# Fitting a minibinder to an HTH iclR-type domain-containing protein

The binder covers a mostly helical surface where aromatic and aliphatic side chains lie among charged ones. This surface belongs to an HTH iclR-type domain-containing protein from Alphaproteobacteria.

Target sequence: MFWRALEQLHHWERENLPGADTAVGNEVLVWLLKSKSRPRPLKDLYRSSRFSEPTIRNCLKEFATLGFASIVSNGHDMRSRFALATPKLEVTVAEYRQRFQQVAELARAEAATRPSTSLPPQNSDVPGG

Starting binder, 63 residues: FGLTEEEFERRLPALPEDQRREVEQALANLKRALIALGGDESLIDVIRAFPRVREAVRRYVAQ

Predicted starting complex, target first:
């Protein structure tokens, strides 16, 4: 049950959040979610990331093409660019959260129905000797 | 991932110990994050933990 739910979630992720299943895509997704109510400069992402700036930019371009991210600049300083989560990403992530909550419930239910009791074997055929 | 639950449960214990521990740790981290999932901030922990499971399984179990 738990494994099957993870498989279904993986398939949903590939169809609904393409690219997020990569290491760089996952990092960009997390960054966008942390910035959703307050834009942060992209230079902060480049500085904190293990990935190169071109790699991150390509990932952001893909998310923008899919409608998940909006790349904006201060009109006076093109070096200060921001990435914002779009409403489409917010809706998609809300569904992602619900699916994770369902998986969490399955994990708890599975643990409750399969408690493992480790009892040492009582293999004592040595009489008081 | 391309594995049934039965295939996963069969293959996992057959791995070399260090690879098995890596997969088990990734799963334990994901389960811990899932159990803690209740607020918006905890969602990020789950989102970060899920690909670690996928990568460990793909690397060692589903090969």
């Amino acid at each position: 049950m738990f494994w099957r739910a993870l498989e279904q979630l993986h398939h949903w992720e590939r169809e609904n959040l393409p690219g997020a299943d990569t290491a760089v895509g996952n990092e960009v997704l997390v960054w966008l979610l942390k910035s959703k109510s307050r834009p942060r400069p992209l230079k902060d992402l480049y500085r904190s990331s293990r990935f190169s700036e071109p790699t991150i930019r390509n990932c952001l371009k893909e998310f923008a093409t899919l409608g998940f991210a909006s790349i904006v600049s201060n009109g006076h300083d093109m070096r200060s660019r921001f990435a914002l989560a779009t409403p489409k990403l917010e809706v998609t992530v809300a569904e992602y959260r619900q699916r994770f909550q369902q998986v969490a419930e399955l994990a708890r239910a599975e643990a409750a129905t399969r408690p493992s009791t480790s009892l040492p074997p009582q293999n004592s055929d040595v009489p008081g000797g | 991932f391309g594995l049934t639950e039965e295939e996963f449960e069969r293959r996992l214990p057959a791995l070399p110990e260090d690879q098995r521990r890596e997969v088990e740790q990734a799963l334990a981290n994901l389960k811990r994050a899932l159990i803690a999932l209740g607020g918006d901030e905890s969602l990020i922990d789950v989102i970060r933990a899920f690909p670690r499971v996928r990568e460990a399984v793909r690397r060692y179990v589903a090969q």

Every verdict on binding here comes from scoring a predicted structure, so neither structures nor outcomes are measured. Each variant is compared with the parent sequence, the best design so far. Mutated residues belong to the binder, and the partners they contact belong to the target.

## 1. Positions 1 and 35

Problem: Binder Phe1 rests against target Trp3, Leu6, Glu7 and His10, while Ile35's backbone hydrogen-bonds to Arg108. What follows from mutating phenylalanine 1 to tyrosine and isoleucine 35 to lysine?

Solution: The variant is inferior by the score. Tyr1 keeps only Trp3 and Leu6, and Lys35 finds no steady partner. Either loss could be responsible.

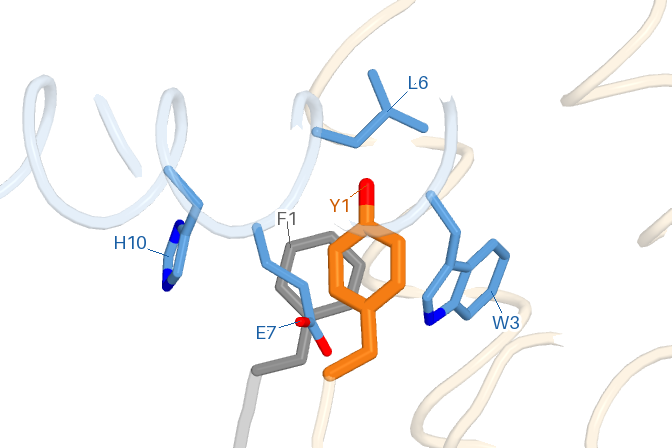
Phenylalanine 1 to tyrosine near target Trp3, Leu6, Glu7 and His10, with the old side chain gray, the new orange and the target's residues blue. Only one of the repeated predictions is pictured each time, with dashes for its possible hydrogen bonds; the description keeps to bonds found in a majority of the models.

## 2. Positions 30 and 54

Problem: Leu30, in binder helix 2, touches Leu6. Arg54, in helix 3, contacts His10 and Asp21 and forms a salt bridge with Glu13. How do leucine 30 to phenylalanine and arginine 54 to tyrosine fare?

Solution: Superior by the score, this variant becomes the parent sequence. Phe30 spans target Phe2, Leu6 and Phe100, while Tyr54 keeps arginine's partners, now hydrogen-bonding to Glu13. Fuller hydrophobic packing may explain the gain, though neither mutation is tested alone.

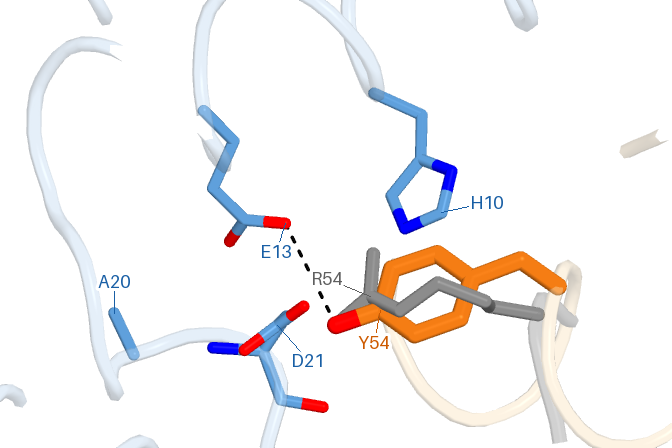
Arginine 54 to tyrosine beside target His10, Glu13 and Asp21.

## 3. Positions 31 and 50

Problem: Binder Lys31 touches Phe2 and pairs with Glu110; Phe50 lies against Leu9, His10 and Phe100. What about lysine 31 to asparagine with phenylalanine 50 to methionine?

Solution: By the score, the result is far inferior. Asn31 touches only target Met1, and Met50 contacts Tyr96 and Phe100. Losing the salt bridge and the packing around Phe2 and Leu9 plausibly contributes.

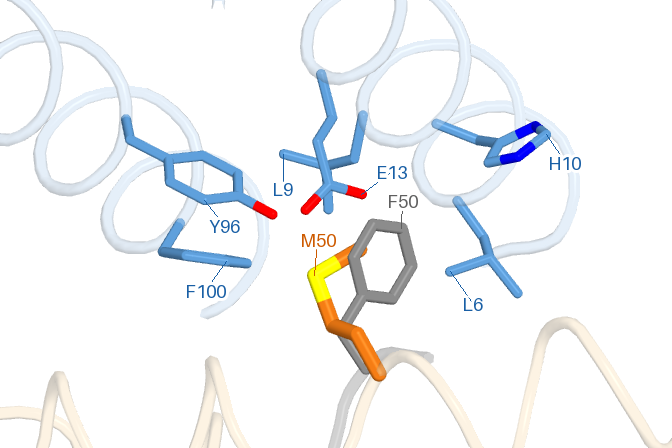
Phenylalanine 50 to methionine among target Leu9, His10, Tyr96 and Phe100.

## 4. Positions 34 and 43

Problem: Binder Leu34 nestles among Phe2, Phe100, Val103 and Ala104, and Leu43 meets Arg97 and Phe100. What happens with leucine 34 to glutamine and leucine 43 to lysine?

Solution: The variant proves far inferior by the score, and its placement on the target is uncertain. Burying polar groups against this hydrophobic patch is probably costly.

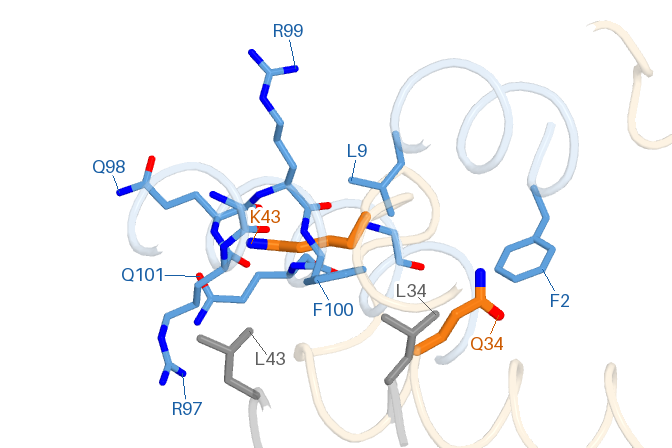
Leucine 34 to glutamine and leucine 43 to lysine, overlaid on the earlier pose near target Phe2, Arg97 and Phe100.

## 5. Position 27

Problem: Leu27, in binder helix 2, only grazes Phe2 and Leu6. Does mutating leucine 27 to isoleucine matter?

Solution: The two designs are about level by the score, and the parent sequence stays. Ile27 makes no lasting contact, suggesting a peripheral position.

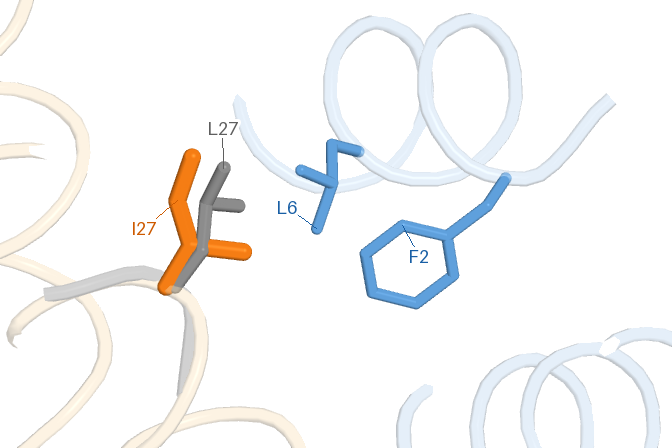
Leucine 27 to isoleucine near target Phe2 and Leu6.

## 6. Position 1

Problem: Phe1, in the binder's opening loop, still covers Trp3, Leu6, Glu7 and His10. What does phenylalanine 1 to methionine do?

Solution: This variant is superior by the score and is carried forward. Binder Met1 touches only Trp3, but the backbone of binder Leu3 gains a hydrogen bond to Glu7, and Glu5 gains one to Arg4's backbone. A flexible side chain may let this segment settle.

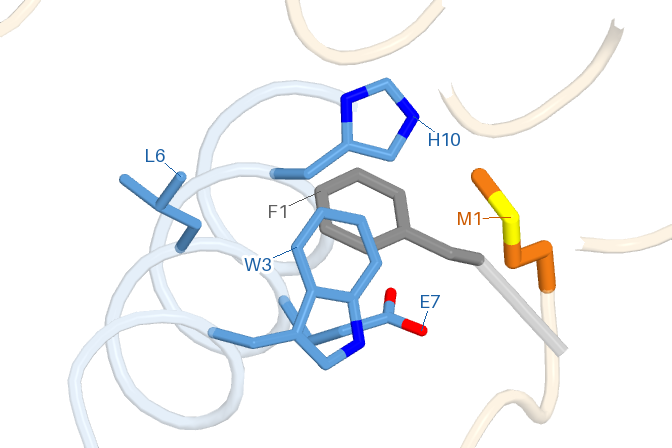
Phenylalanine 1 to methionine beside target Trp3, Leu6, Glu7 and His10.

## 7. Positions 37 and 48

Problem: Binder loop residue Leu37 contacts Phe100 and Gln101. Arg48 lies on Val30, near the similarly charged Lys34. How do leucine 37 to tyrosine and arginine 48 to asparagine compare?

Solution: Together they are far inferior by the score. Tyr37 adds contact with Arg97, but binder Gly38 and Gly39 lose their backbone hydrogen bonds to it, and Asn48 scarcely reaches Val30. A disturbed loop or thinner packing could be the cause.

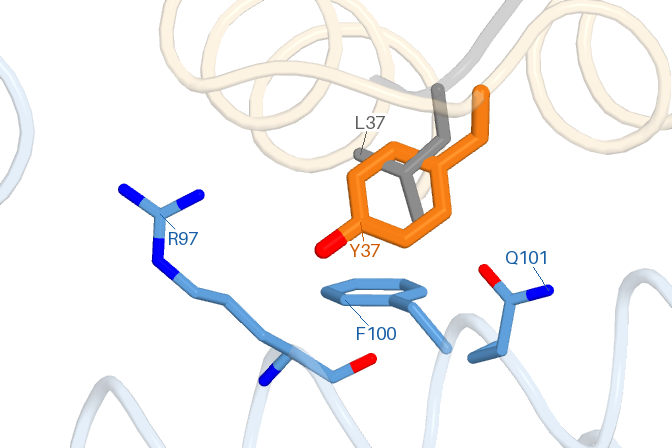
Leucine 37 to tyrosine near target Arg97, Phe100 and Gln101.

## 8. Positions 39 and 50

Problem: Binder Gly39 hydrogen-bonds to Arg97 through its backbone; Phe50 now meets Leu6, Leu9, His10, Glu13 and Phe100. What comes of glycine 39 to aspartate and phenylalanine 50 to lysine?

Solution: The pair is superior by the score and joins the parent sequence. Asp39 only brushes Arg97. Lys50 preserves the hydrophobic contacts while adding a hydrogen bond to His10 and a salt bridge with Glu13. Its hydrocarbon stem and charged tip seem suited to this mixed site, although the mutations' contributions are not separated.

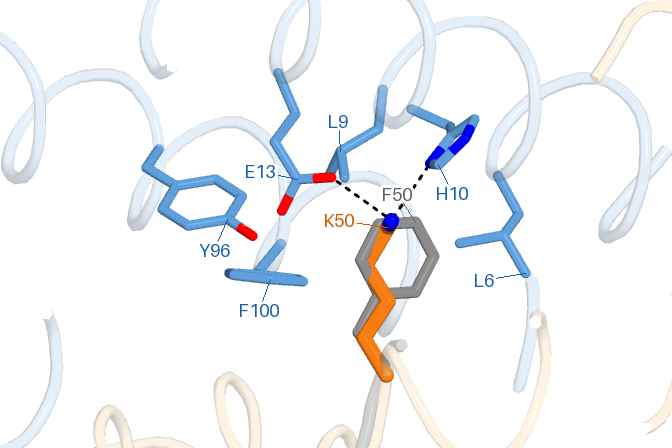
Phenylalanine 50 to lysine among target Leu6, Leu9, His10, Glu13 and Phe100.

## 9. Position 50

Problem: Binder Lys50 runs past Leu6, Leu9 and Phe100 to His10 and Glu13. What is the effect of lysine 50 to threonine?

Solution: Threonine is inferior by the score. It merely skims Glu13, Tyr96 and Phe100, apparently too short to replace lysine's packing and polar bonds.

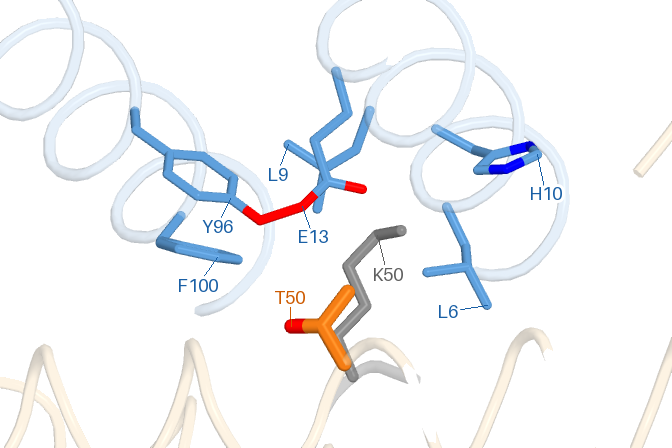
Lysine 50 to threonine near target His10, Glu13, Tyr96 and Phe100.

## 10. Positions 31 and 37

Problem: Binder Lys31 touches Phe2 and Ala107 and pairs with Glu110, close to positive Arg114. Leu37 meets Phe100 and Gln101. Where do lysine 31 to tyrosine and leucine 37 to isoleucine lead?

Solution: They give a variant inferior by the score. Ile37 keeps leucine's partners, whereas Tyr31 retains only Ala107, making the lost Glu110 and Phe2 contacts likely suspects.

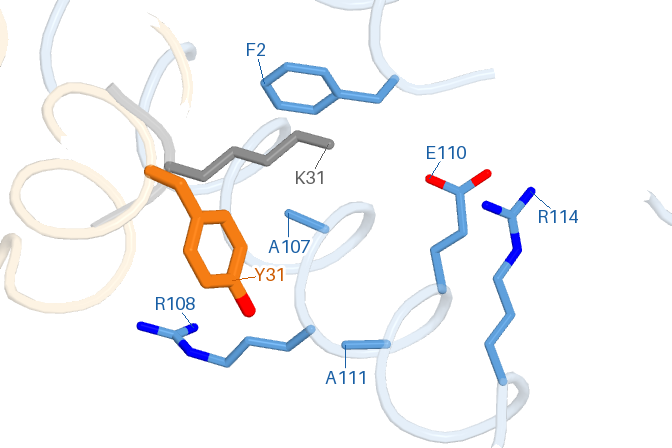
Lysine 31 to tyrosine beside target Phe2, Ala107, Glu110 and Arg114.

## 11. Positions 34 and 35

Problem: Binder Leu34 occupies the patch of Phe2, Phe100, Val103 and Ala104, while Ile35 engages Arg108. What results from leucine 34 to serine and isoleucine 35 to tyrosine?

Solution: By the score, this design is far inferior. Ser34 reaches only Phe100, and Tyr35 has no stable contact. Small, polar serine probably leaves the patch underfilled, though losing Arg108 may also count.

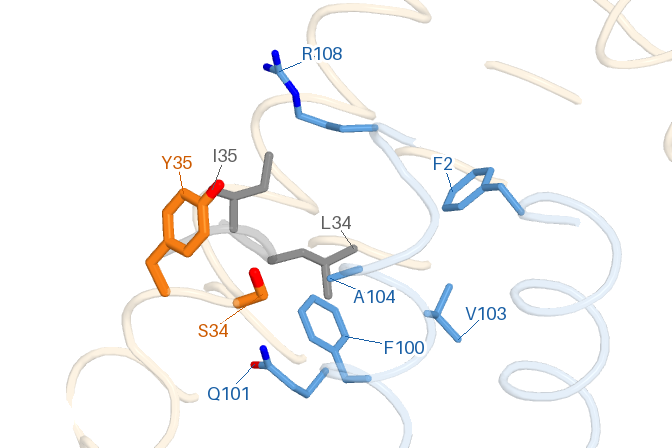
Leucine 34 to serine and isoleucine 35 to tyrosine near target Phe2, Phe100 and Arg108.

## 12. Positions 5 and 30

Problem: Glu5, in binder helix 1, touches Trp3 and hydrogen-bonds to the backbones of target Met1 and Arg4. Phe30 spans Phe2, Leu6 and Phe100. How do glutamate 5 to aspartate and phenylalanine 30 to methionine perform?

Solution: The combination is far inferior by the score. Asp5 loses the Trp3 contact and the hydrogen bond to target Met1; Met30 keeps only Phe100. Shorter reach and the missing ring may both matter.

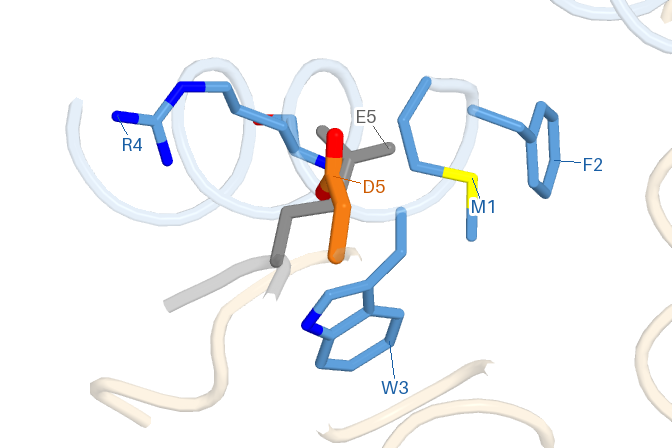
Glutamate 5 to aspartate beside target Met1, Trp3 and Arg4.

## 13. Positions 39 and 54

Problem: Binder Asp39 brushes Arg97. Tyr54 now lies against Trp3, Leu6, Glu7 and His10, hydrogen-bonding to Glu7. What follows from aspartate 39 to glycine and tyrosine 54 to glutamate?

Solution: This variant comes out inferior by the score. Gly39 regains its backbone bond to Arg97. Glu54 hydrogen-bonds to His10 but gives up the ring's packing and sits near negative Glu13, which probably repels it.

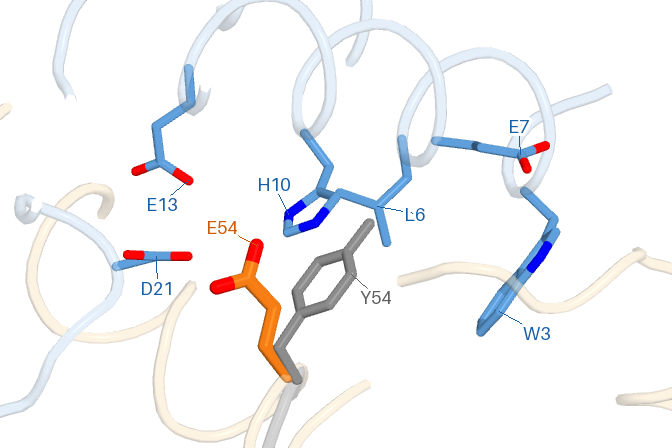
Tyrosine 54 to glutamate near target Trp3, His10 and Glu13.

## 14. Positions 48 and 54

Problem: Binder Arg48 leans on Val30, and Tyr54 on Trp3, Leu6, Glu7 and His10. What about arginine 48 to alanine with tyrosine 54 to tryptophan?

Solution: The score marks this variant as far inferior. Ala48 hardly reaches Val30. Trp54 keeps tyrosine's neighbors but hydrogen-bonds to His10 instead of Glu7, and binder Met1 and Gly2 also lose their bonds to Glu7. Either site could account for the drop.

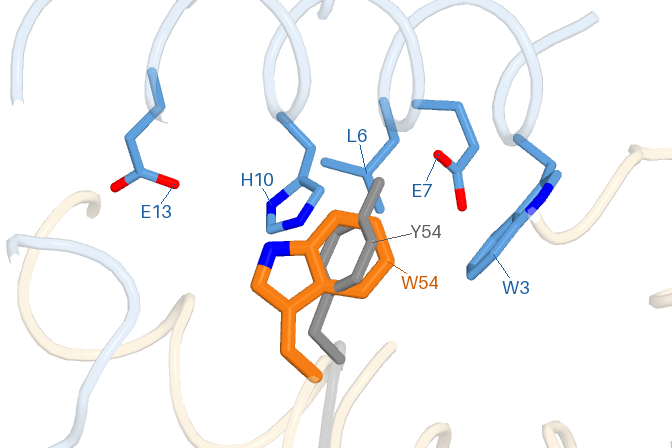
Tyrosine 54 to tryptophan among target Trp3, Leu6, Glu7 and His10.

## 15. Positions 3 and 50

Problem: The backbone of binder Leu3 hydrogen-bonds to Trp3 and Glu7, while Lys50 combines hydrophobic packing with bonds to His10 and Glu13. How do leucine 3 to lysine and lysine 50 to leucine fare?

Solution: Far inferior by the score, the variant has no reliably modelled position, so contacts cannot explain the result. Leucine's inability to form the Glu13 salt bridge is one possibility.

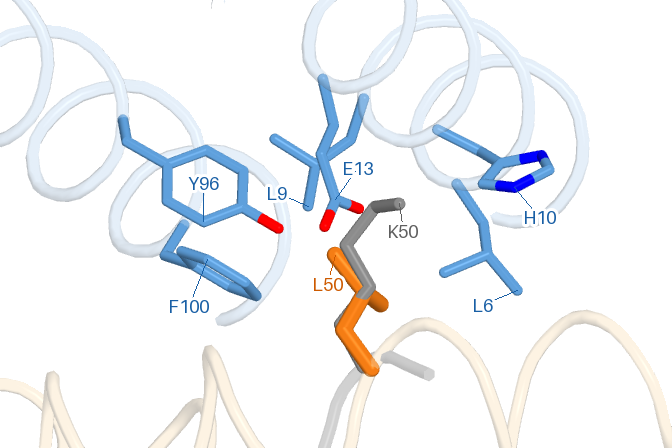
Lysine 50 to leucine near target Leu9, His10, Glu13 and Phe100.

## 16. Positions 39 and 54

Problem: Binder Asp39 still grazes Arg97, and Tyr54 covers Trp3, Leu6, Glu7 and His10. What happens with aspartate 39 to glycine and tyrosine 54 to lysine?

Solution: The outcome is far inferior by the score. Gly39 makes little contact, while Lys54 touches His10 and pairs with Asp21. That salt bridge apparently cannot offset the lost ring packing and the contacts lost by binder Glu5.

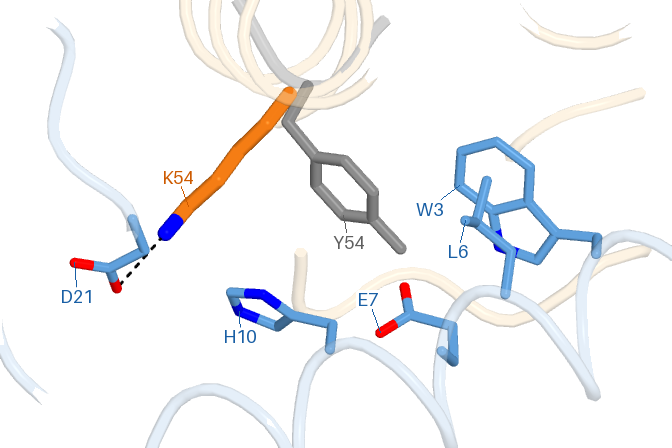
Tyrosine 54 to lysine beside target Trp3, His10 and Asp21.

## What the predictions favor

The best design is variant 8, far superior to the start by the score, with a confidently predicted interface. It carries phenylalanine 1 to methionine, leucine 30 to phenylalanine, glycine 39 to aspartate, phenylalanine 50 to lysine and arginine 54 to tyrosine.

Final binder: MGLTEEEFERRLPALPEDQRREVEQALANFKRALIALGDDESLIDVIRAKPRVYEAVRRYVAQ

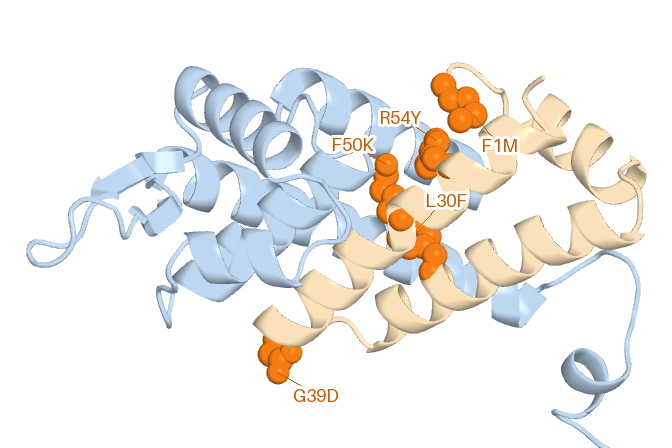
The whole final complex, with the target pale blue, the binder pale orange and side chains that differ from the start as orange spheres.

Most mutations come in pairs, so preferences at single positions are largely inferred. The predictions favor a hydrophobic center around target Phe2 and Phe100, with an aromatic ring at binder position 30 and leucines at 34, 37 and 43. Beside it, they favor side chains that both pack and make polar bonds: binder Lys50 with target His10 and Glu13, Tyr54 with Glu7, Lys31 with Glu110, and Glu5 with the target's N-terminal backbone. Flexible methionine is preferred at binder position 1, perhaps because it accommodates backbone bonds to target Glu7.

The changes to avoid, according to these predictions, are polar residues at binder positions 34 and 43, shorter side chains at 5, 48 and 50, and charged replacements for Tyr54.